User: The target is a sigma factor-like helix-turn-helix DNA-binding protein from Treponema phagedenis.

Target sequence: MTIILKKNILEKVQIEAFRKFLQNTLKSREKDIIEERLPITDKNPKSLRSLGIKYGISAESVRQTEIRALKKLRMHEKYLKSEFFLLILFLAKLNL

Starting minibinder: PKTAYEELYEEMKKMLPKAAKKLRKHNVVFESTALLREVIRSAVEFQVYVYPGKYGSLSEEEINELIDELVEFMKERVVVIKQ

Computed backbone of the complex, before any changes:
Amino acid sequence: MTIILKKNILEKVQIEAFRKFLQNTLKSREKDIIEERLPITDKNPKSLRSLGIKYGISAESVRQTEIRALKKLRMHEKYLKSEFFLLILFLAKLNL
Amino acid sequence: PKTAYEELYEEMKKMLPKAAKKLRKHNVVFESTALLREVIRSAVEFQVYVYPGKYGSLSEEEINELIDELVEFMKERVVVIKQ
């Protein structure tokens, strides 16, 4: 049976698997900031200034939080660079 | 010594064919080349965002060129219905 990948389904599955990884790896504010800044999940990533306003902290504090979050993500380099990350997105959605 | 472009290209050439092999095994196909390109773009941009020390020097033009090269590399490793 042939399974056809379409844009809308692919984007949803990638976001959900990535969200799960972030939830298990980062603190809540770190996760929220990464999700707002990641260039592939939103056409208009939020600026450091706008997130500072949203959270009631300085833009510099947002920047430092983002740096800490990225450092934590890089500790999972093997996972982040695996074909498994993409395959989990596709297979989980397609119930394979 | 390898440039940032060369490093990212080689890294993606390791990752993407393994994923493509599994997709072929399960008869999973891409609706279009545009979708394949978007998957590759997402993977490339994610690496650049997470590893800015390695890849932050890449310009938007270099990233687009890299994506185009990876699409050509991957066309023979995935099945695409619509060109």

All structures here are modelled, so every effect on binding is a prediction rather than a measurement.

The first mutant is His26→Asn, in the binder's first helix, where histidine grazes target Met1 and Ile3. What happens?

Expert: The modelled interaction is about the same, so the starting design remains the running best. Asparagine makes no lasting contact, and the histidine probably contributed little.

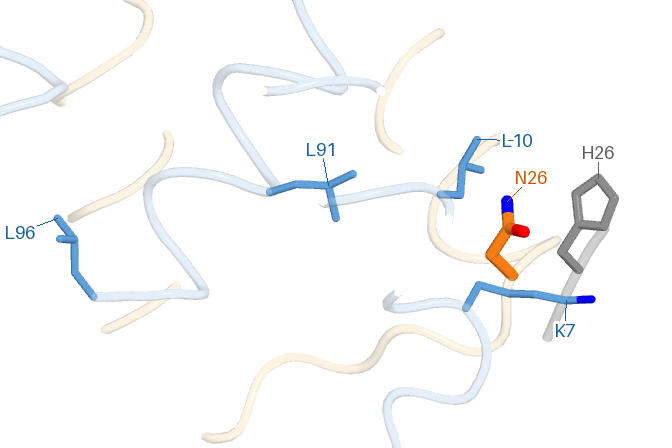
His26→Asn near target Lys7, Leu10 and Leu91, with the old side chain gray, the new one orange and target residues blue. In every panel, a dashed line is a polar contact in that particular model; the text counts only contacts that most of the models share.

User: Binder Leu35, in the second helix, rests against target Leu5, Lys6, Lys7 and Leu10. What about Leu35→Lys?

Expert: It is computed to be neutral and is not kept. Lysine loses those contacts and the pose shifts, costing a backbone hydrogen bond to target Ile3. New contacts with target Leu10, Lys93 and Leu94 may compensate.

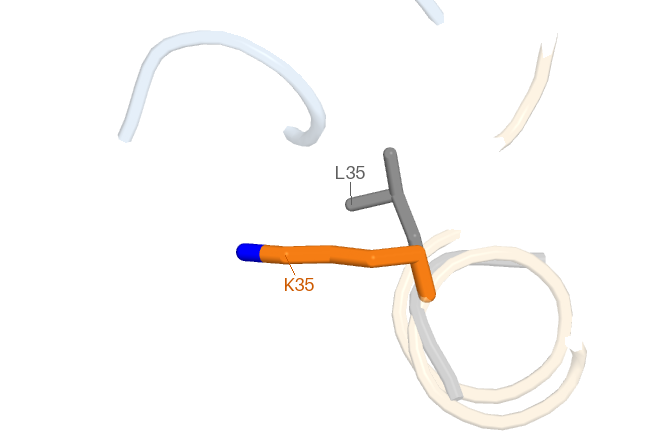
Leu35→Lys, with the old binder laid onto the new pose and no target residue close enough to draw.

User: Next is Val28→Trp/Glu45→Lys. The valine, on the binder's strand, touches target Ile3 and Leu5; the second-helix glutamate brushes target Pro39 and Ile40.

Expert: This mutant outperforms in silico and becomes the running best. Tryptophan keeps the valine's partners, lysine settles against target Pro39, and binder Ser42 gains a hydrogen bond to the target's Ile40 backbone. A large ring plausibly suits the hydrophobic strand, but this pair alone cannot assign credit.

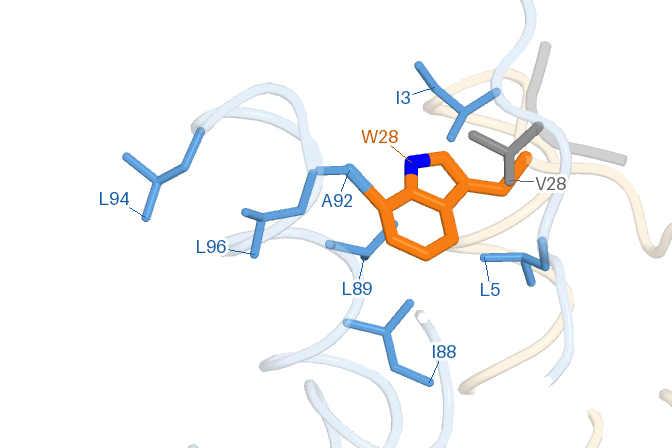
Val28→Trp, with target residues including Ile3, Leu5 and Leu94.

User: Binder Lys22, in the first helix, has no stable target contact in this model. How does Lys22→Gln fare?

Expert: The prediction hardly moves, and lysine stays. Glutamine hydrogen-bonds to target Glu83 and touches Leu87, while binder Phe46 loses target Phe18, so gains and losses may cancel.

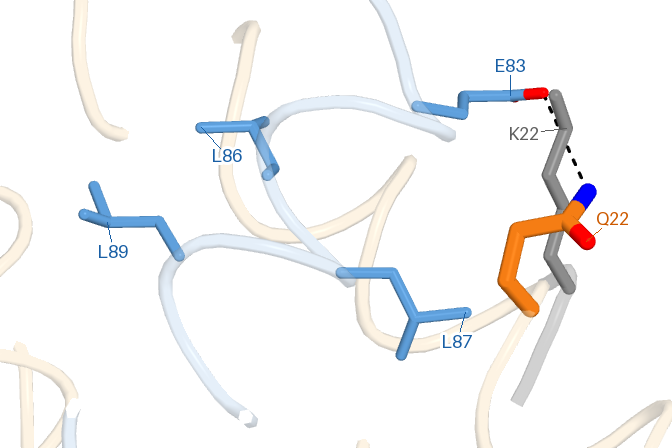
Lys22→Gln beside target Glu83, Leu86 and Leu87.

User: And Val39→Thr, in the binder's second helix? The valine only skims target Leu10.

Expert: It performs about equally in silico and is set aside. Threonine lies against target Phe90. Its shape resembles valine's, which may be why the added hydroxyl is tolerated.

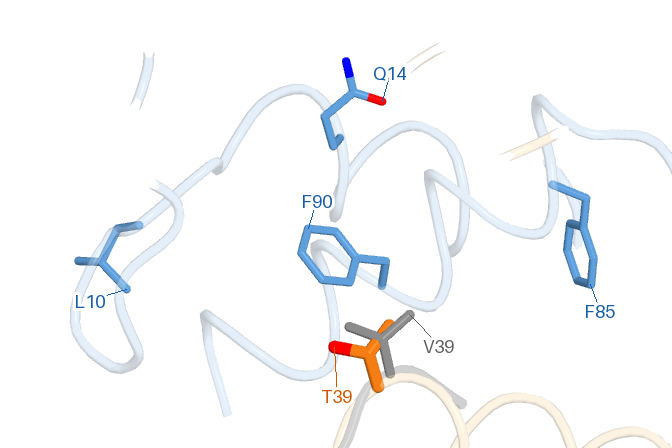
Val39→Thr near target Leu10, Phe85 and Phe90.

User: Binder Tyr51, in the loop after the second helix, leans on target Arg74. What does Tyr51→Phe do?

Expert: The modelled interaction gets stronger, making this the running best. Phenylalanine contacts target Arg74, Glu77, Leu80 and Lys81, and binder Gln47 gains a hydrogen bond to the target's Leu80 backbone. Without its hydroxyl, the ring may nestle more easily among the leucine and the carbon stems of the charged residues.

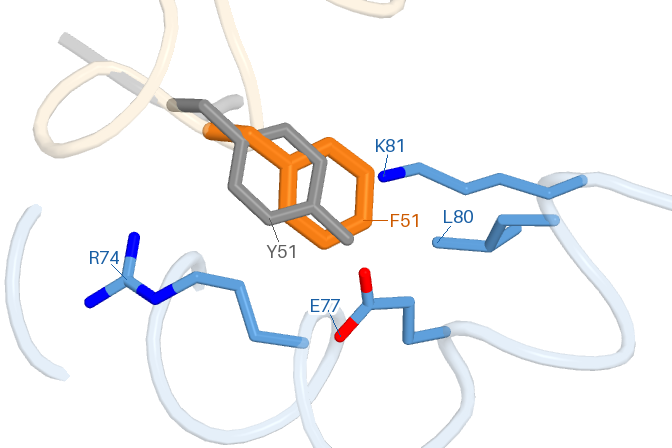
Tyr51→Phe among target Arg74, Glu77, Leu80 and Lys81.

User: Binder Trp28 now touches target Ile3, Leu5 and Leu91. What follows from Trp28→Val?

Expert: The reversal is computed to be unfavorable, so tryptophan stays. Valine keeps target Ile3 and Leu5 but misses Leu91. This isolates position 28 and suggests that a large hydrophobic side chain helps by spanning the target's strand and its last helix.

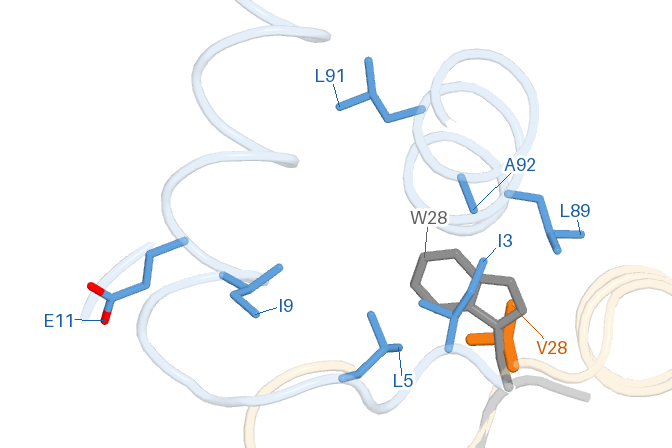
Trp28→Val near target Ile3, Leu5 and Leu91.

User: What about Arg41→Phe? This arginine in the binder's second helix makes only glancing contact with target Pro39.

Expert: It underperforms in silico and is dropped. Phenylalanine merely brushes target Pro39, Ile40 and Thr41. The contacts do not explain the loss, though an exposed site may suit a polar residue better.

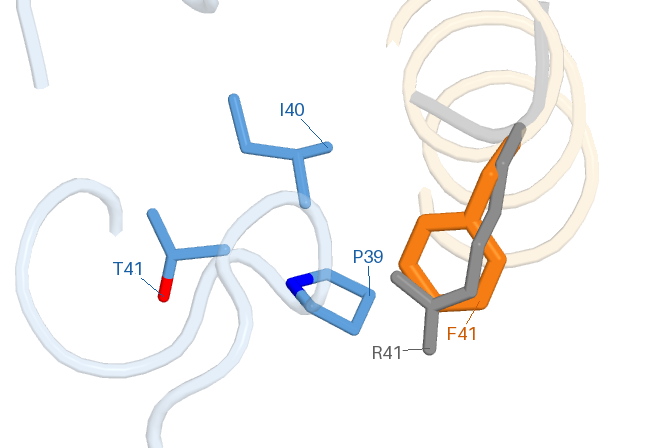
Arg41→Phe beside target Pro39, Ile40 and Thr41.

User: In the running best, binder Lys22 lies along target Glu83, Phe84 and Leu87. How does Lys22→Asn compare?

Expert: The modelled interaction gets weaker, and lysine is retained. Asparagine holds none of those contacts. Since the longer, uncharged glutamine was tolerated earlier, reach probably matters more here than charge.

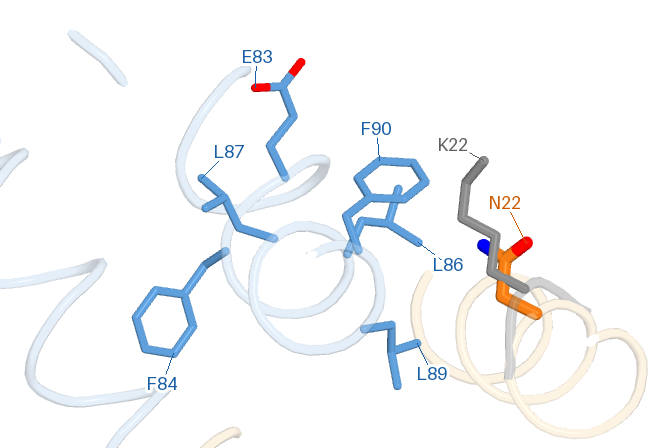
Lys22→Asn near target Glu83, Phe84 and Leu87.

User: Binder Tyr49, in the second helix, sits among target Ile34, Arg37, Leu38, Pro39 and Leu70 and hydrogen-bonds to Glu66. What happens with Tyr49→Arg?

Expert: It underperforms by a wide margin in silico and is rejected. Arginine forms a salt bridge with target Glu66, but loses Ile34 and Leu70 and brings its positive charge close to Arg37. The pocket seems to prefer a ring that fills its hydrophobic part while offering a neutral polar tip.

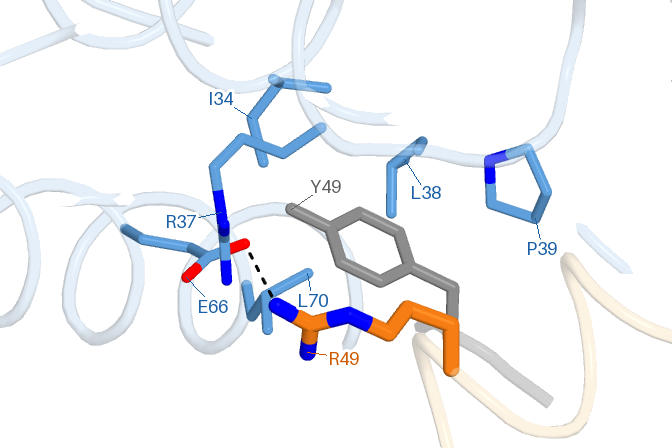
Tyr49→Arg among target Ile34, Arg37, Glu66 and Leu70.

User: Binder Leu35 now contacts target Leu5, Lys6 and Leu94. What does Leu35→Lys do in this background?

Expert: Here it is computed to be unfavorable, and leucine stays. Lysine finds no steady partner, and the binder's strand loses side-chain contacts and a backbone hydrogen bond with target Leu5. The same change was neutral in the starting design, perhaps because a shifted pose made up for it there.

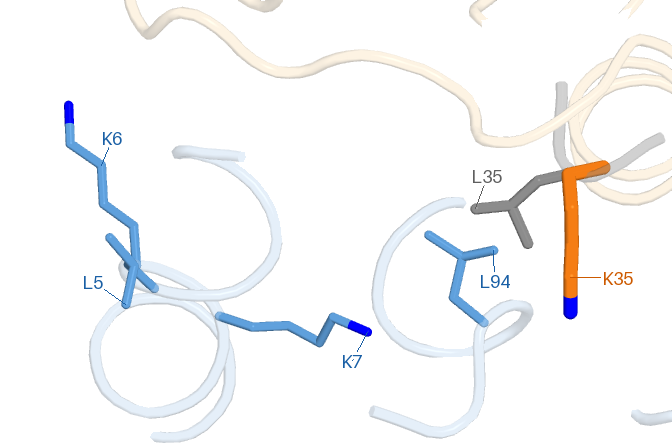
Leu35→Lys near target Leu5, Lys6, Lys7 and Leu94.

User: And Leu35→Gln, replacing the same leucine with an uncharged residue?

Expert: The modelled interaction weakens, so it is not kept. Glutamine retains only target Leu94, and binder Glu31 loses its backbone hydrogen bond to target Leu5. In this pose, a hydrophobic residue at 35 appears to support the strand pairing.

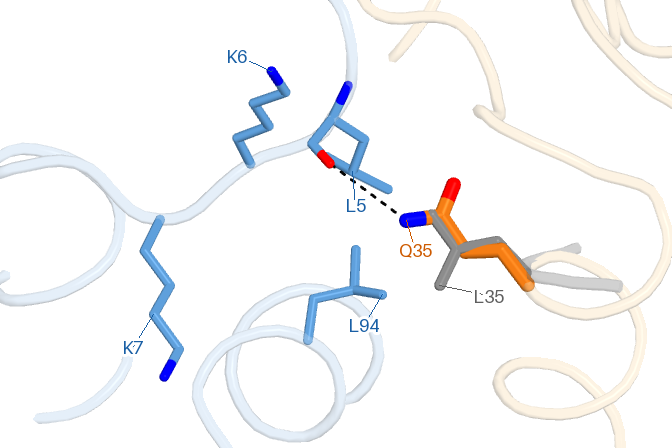
Leu35→Gln near target Leu5, Lys6, Lys7 and Leu94.

User: Binder Pro17, in the first helix, has no persistent contact with the target. What comes of Pro17→Glu?

Expert: The change is computed to be favorable and joins the running best. Glutamate makes no steady contact either, so the effect is probably indirect: proline disrupts helical hydrogen bonding, and replacing it may steady the helix. Elsewhere, binder Phe30 gains target Phe90, and binder Leu35 trades target Leu5 for Lys7.

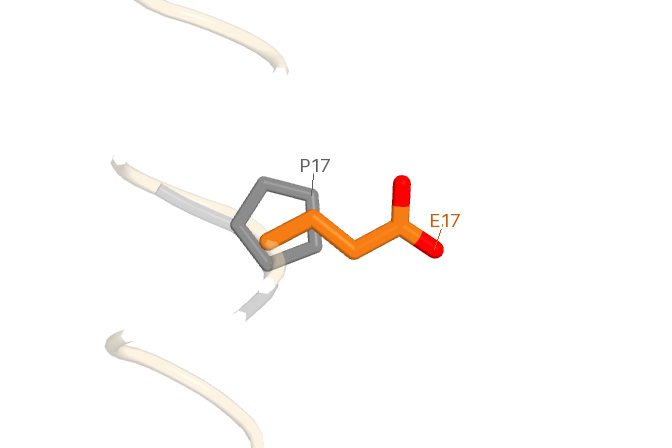
Pro17→Glu, with no target residue close enough to draw.

User: Next is Val29→Met/Phe51→Asp. The binder's strand valine touches target Thr2 and Ile4 and bonds through its backbone to Ile3 and Leu5. The phenylalanine contacts target Arg74, Glu77, Leu80 and Lys81.

Expert: The modelled interaction gets much weaker, and neither change is kept. Methionine preserves the backbone bonds but loses target Ile4, while aspartate retains only target Arg74. Replacing the ring with a small charged group is a likely cost, though the two effects cannot be separated.

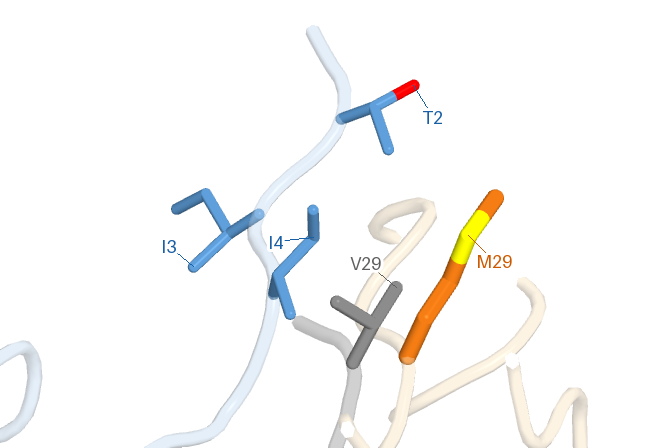
Val29→Met beside target Thr2, Ile3 and Ile4.

User: How about Phe30→Met/Tyr49→Ile? The phenylalanine, on the binder's strand, touches target Leu5 and Phe90, and the tyrosine occupies the pocket by target Glu66.

Expert: This pair is computed to be strongly unfavorable and is discarded. Methionine loses target Phe90. Isoleucine keeps only target Leu38 and Pro39 and cannot hydrogen-bond to Glu66. That agrees with the earlier cost of replacing binder Tyr49, but the methionine may contribute too.

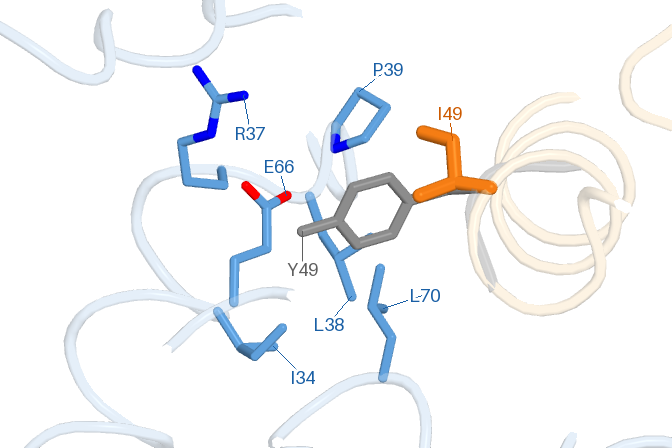
Tyr49→Ile among target Ile34, Leu38, Pro39, Glu66 and Leu70.

User: Consider Val29→Gln/Phe46→Tyr. The valine pairs with the target's strand, and the phenylalanine, in the binder's second helix, nestles among target Leu38, Leu80, Phe85 and Leu89.

Expert: The mutant falls far behind in silico, leaving the running best unchanged. Glutamine keeps the backbone bonds but loses target Ile4. Tyrosine gains target Phe18 but loses Phe85 and Leu89. A hydroxyl may fit poorly in that hydrophobic pocket, and glutamine favors strands less than valine does; either could be responsible.

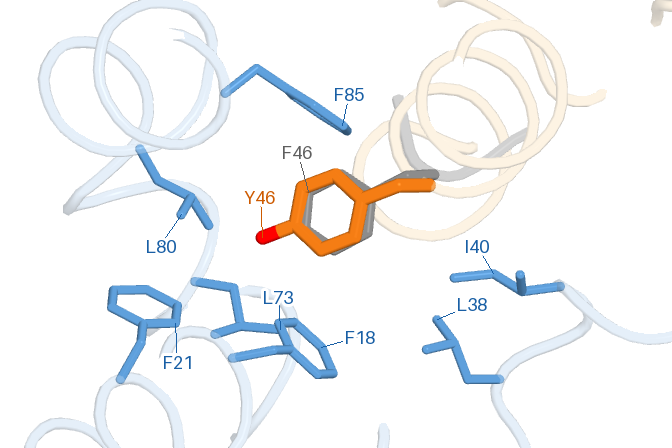
Phe46→Tyr among target Phe18, Leu38, Leu80 and Phe85.

User: Binder Leu23, in the first helix, rests on target Leu87. What is the effect of Leu23→Val?

Expert: The modelled interaction is essentially unchanged, and leucine stays. Valine only grazes target Leu87, while binder Met15 picks up target Leu86. This contact seems to tolerate a smaller hydrophobic residue.

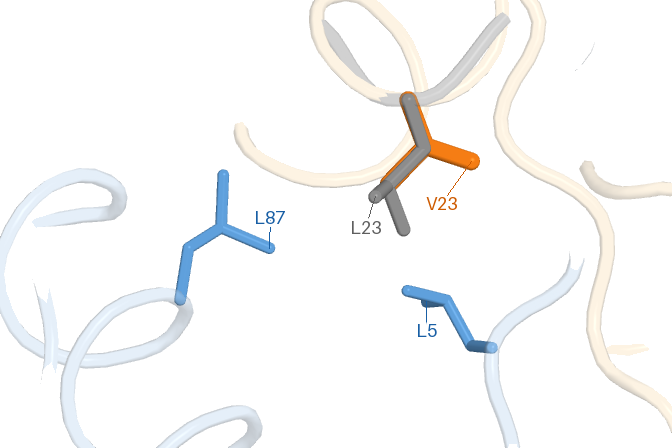
Leu23→Val near target Leu5 and Leu87.

User: And Val39→Ile/Arg41→Gly, both in the binder's second helix? The valine now touches target Phe90, Lys93 and Leu94, and the arginine skims target Thr41.

Expert: The pair underperforms in silico and is not adopted. Isoleucine keeps only target Phe90, glycine has no steady contact, and binder Ser42 loses its hydrogen bond to the target's Ile40 backbone. Glycine may loosen the helix, or isoleucine may fit less well.

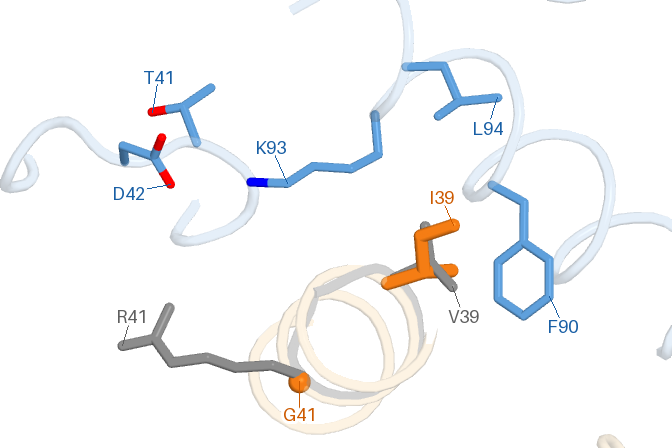
Val39→Ile/Arg41→Gly near target Thr41, Asp42, Phe90, Lys93 and Leu94.

User: Which design is best overall?

Expert: The one carrying Pro17→Glu/Val28→Trp/Glu45→Lys/Tyr51→Phe. It far outperforms the starting design in silico, and its interface is predicted with confidence.

Final sequence: PKTAYEELYEEMKKMLEKAAKKLRKHNWVFESTALLREVIRSAVKFQVYVFPGKYGSLSEEEINELIDELVEFMKERVVVIKQ

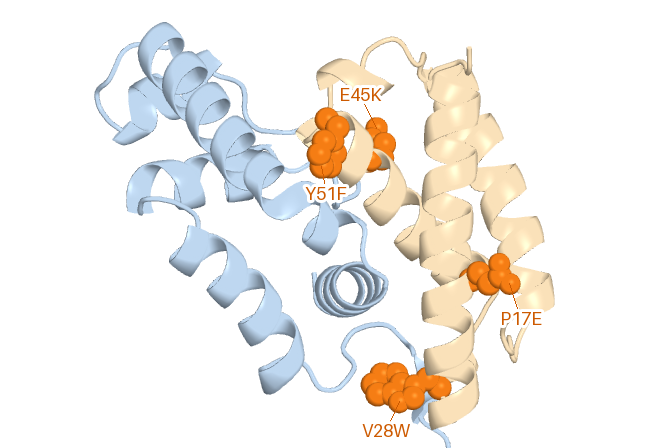
The final complex, with the target pale blue, the binder pale orange and the side chains that differ from the start as orange spheres.

User: What does this target want from a binder?

Expert: The predictions favor a binder strand paired with target Ile3 to Leu5, with a large hydrophobic residue at binder position 28 reaching target Leu91 and leucine at 35 nearby. They also favor binder Tyr49 in the pocket by target Glu66, and an aromatic ring without a hydroxyl at 51, against target Arg74 to Lys81. Binder Val29, Phe30 and Phe46 make hydrophobic contacts that look worth keeping, though each was changed only in pairs.

On the binder's first helix, the models prefer a long side chain at 22 and glutamate over proline at 17. Binder positions 23 and 26 tolerate modest swaps, as does 39 with threonine.

The predictions argue against polar residues at binder position 35 in the final pose, short side chains at 22 or 28, phenylalanine at 41 and, most clearly, giving up the tyrosine at 49, even for a salt bridge.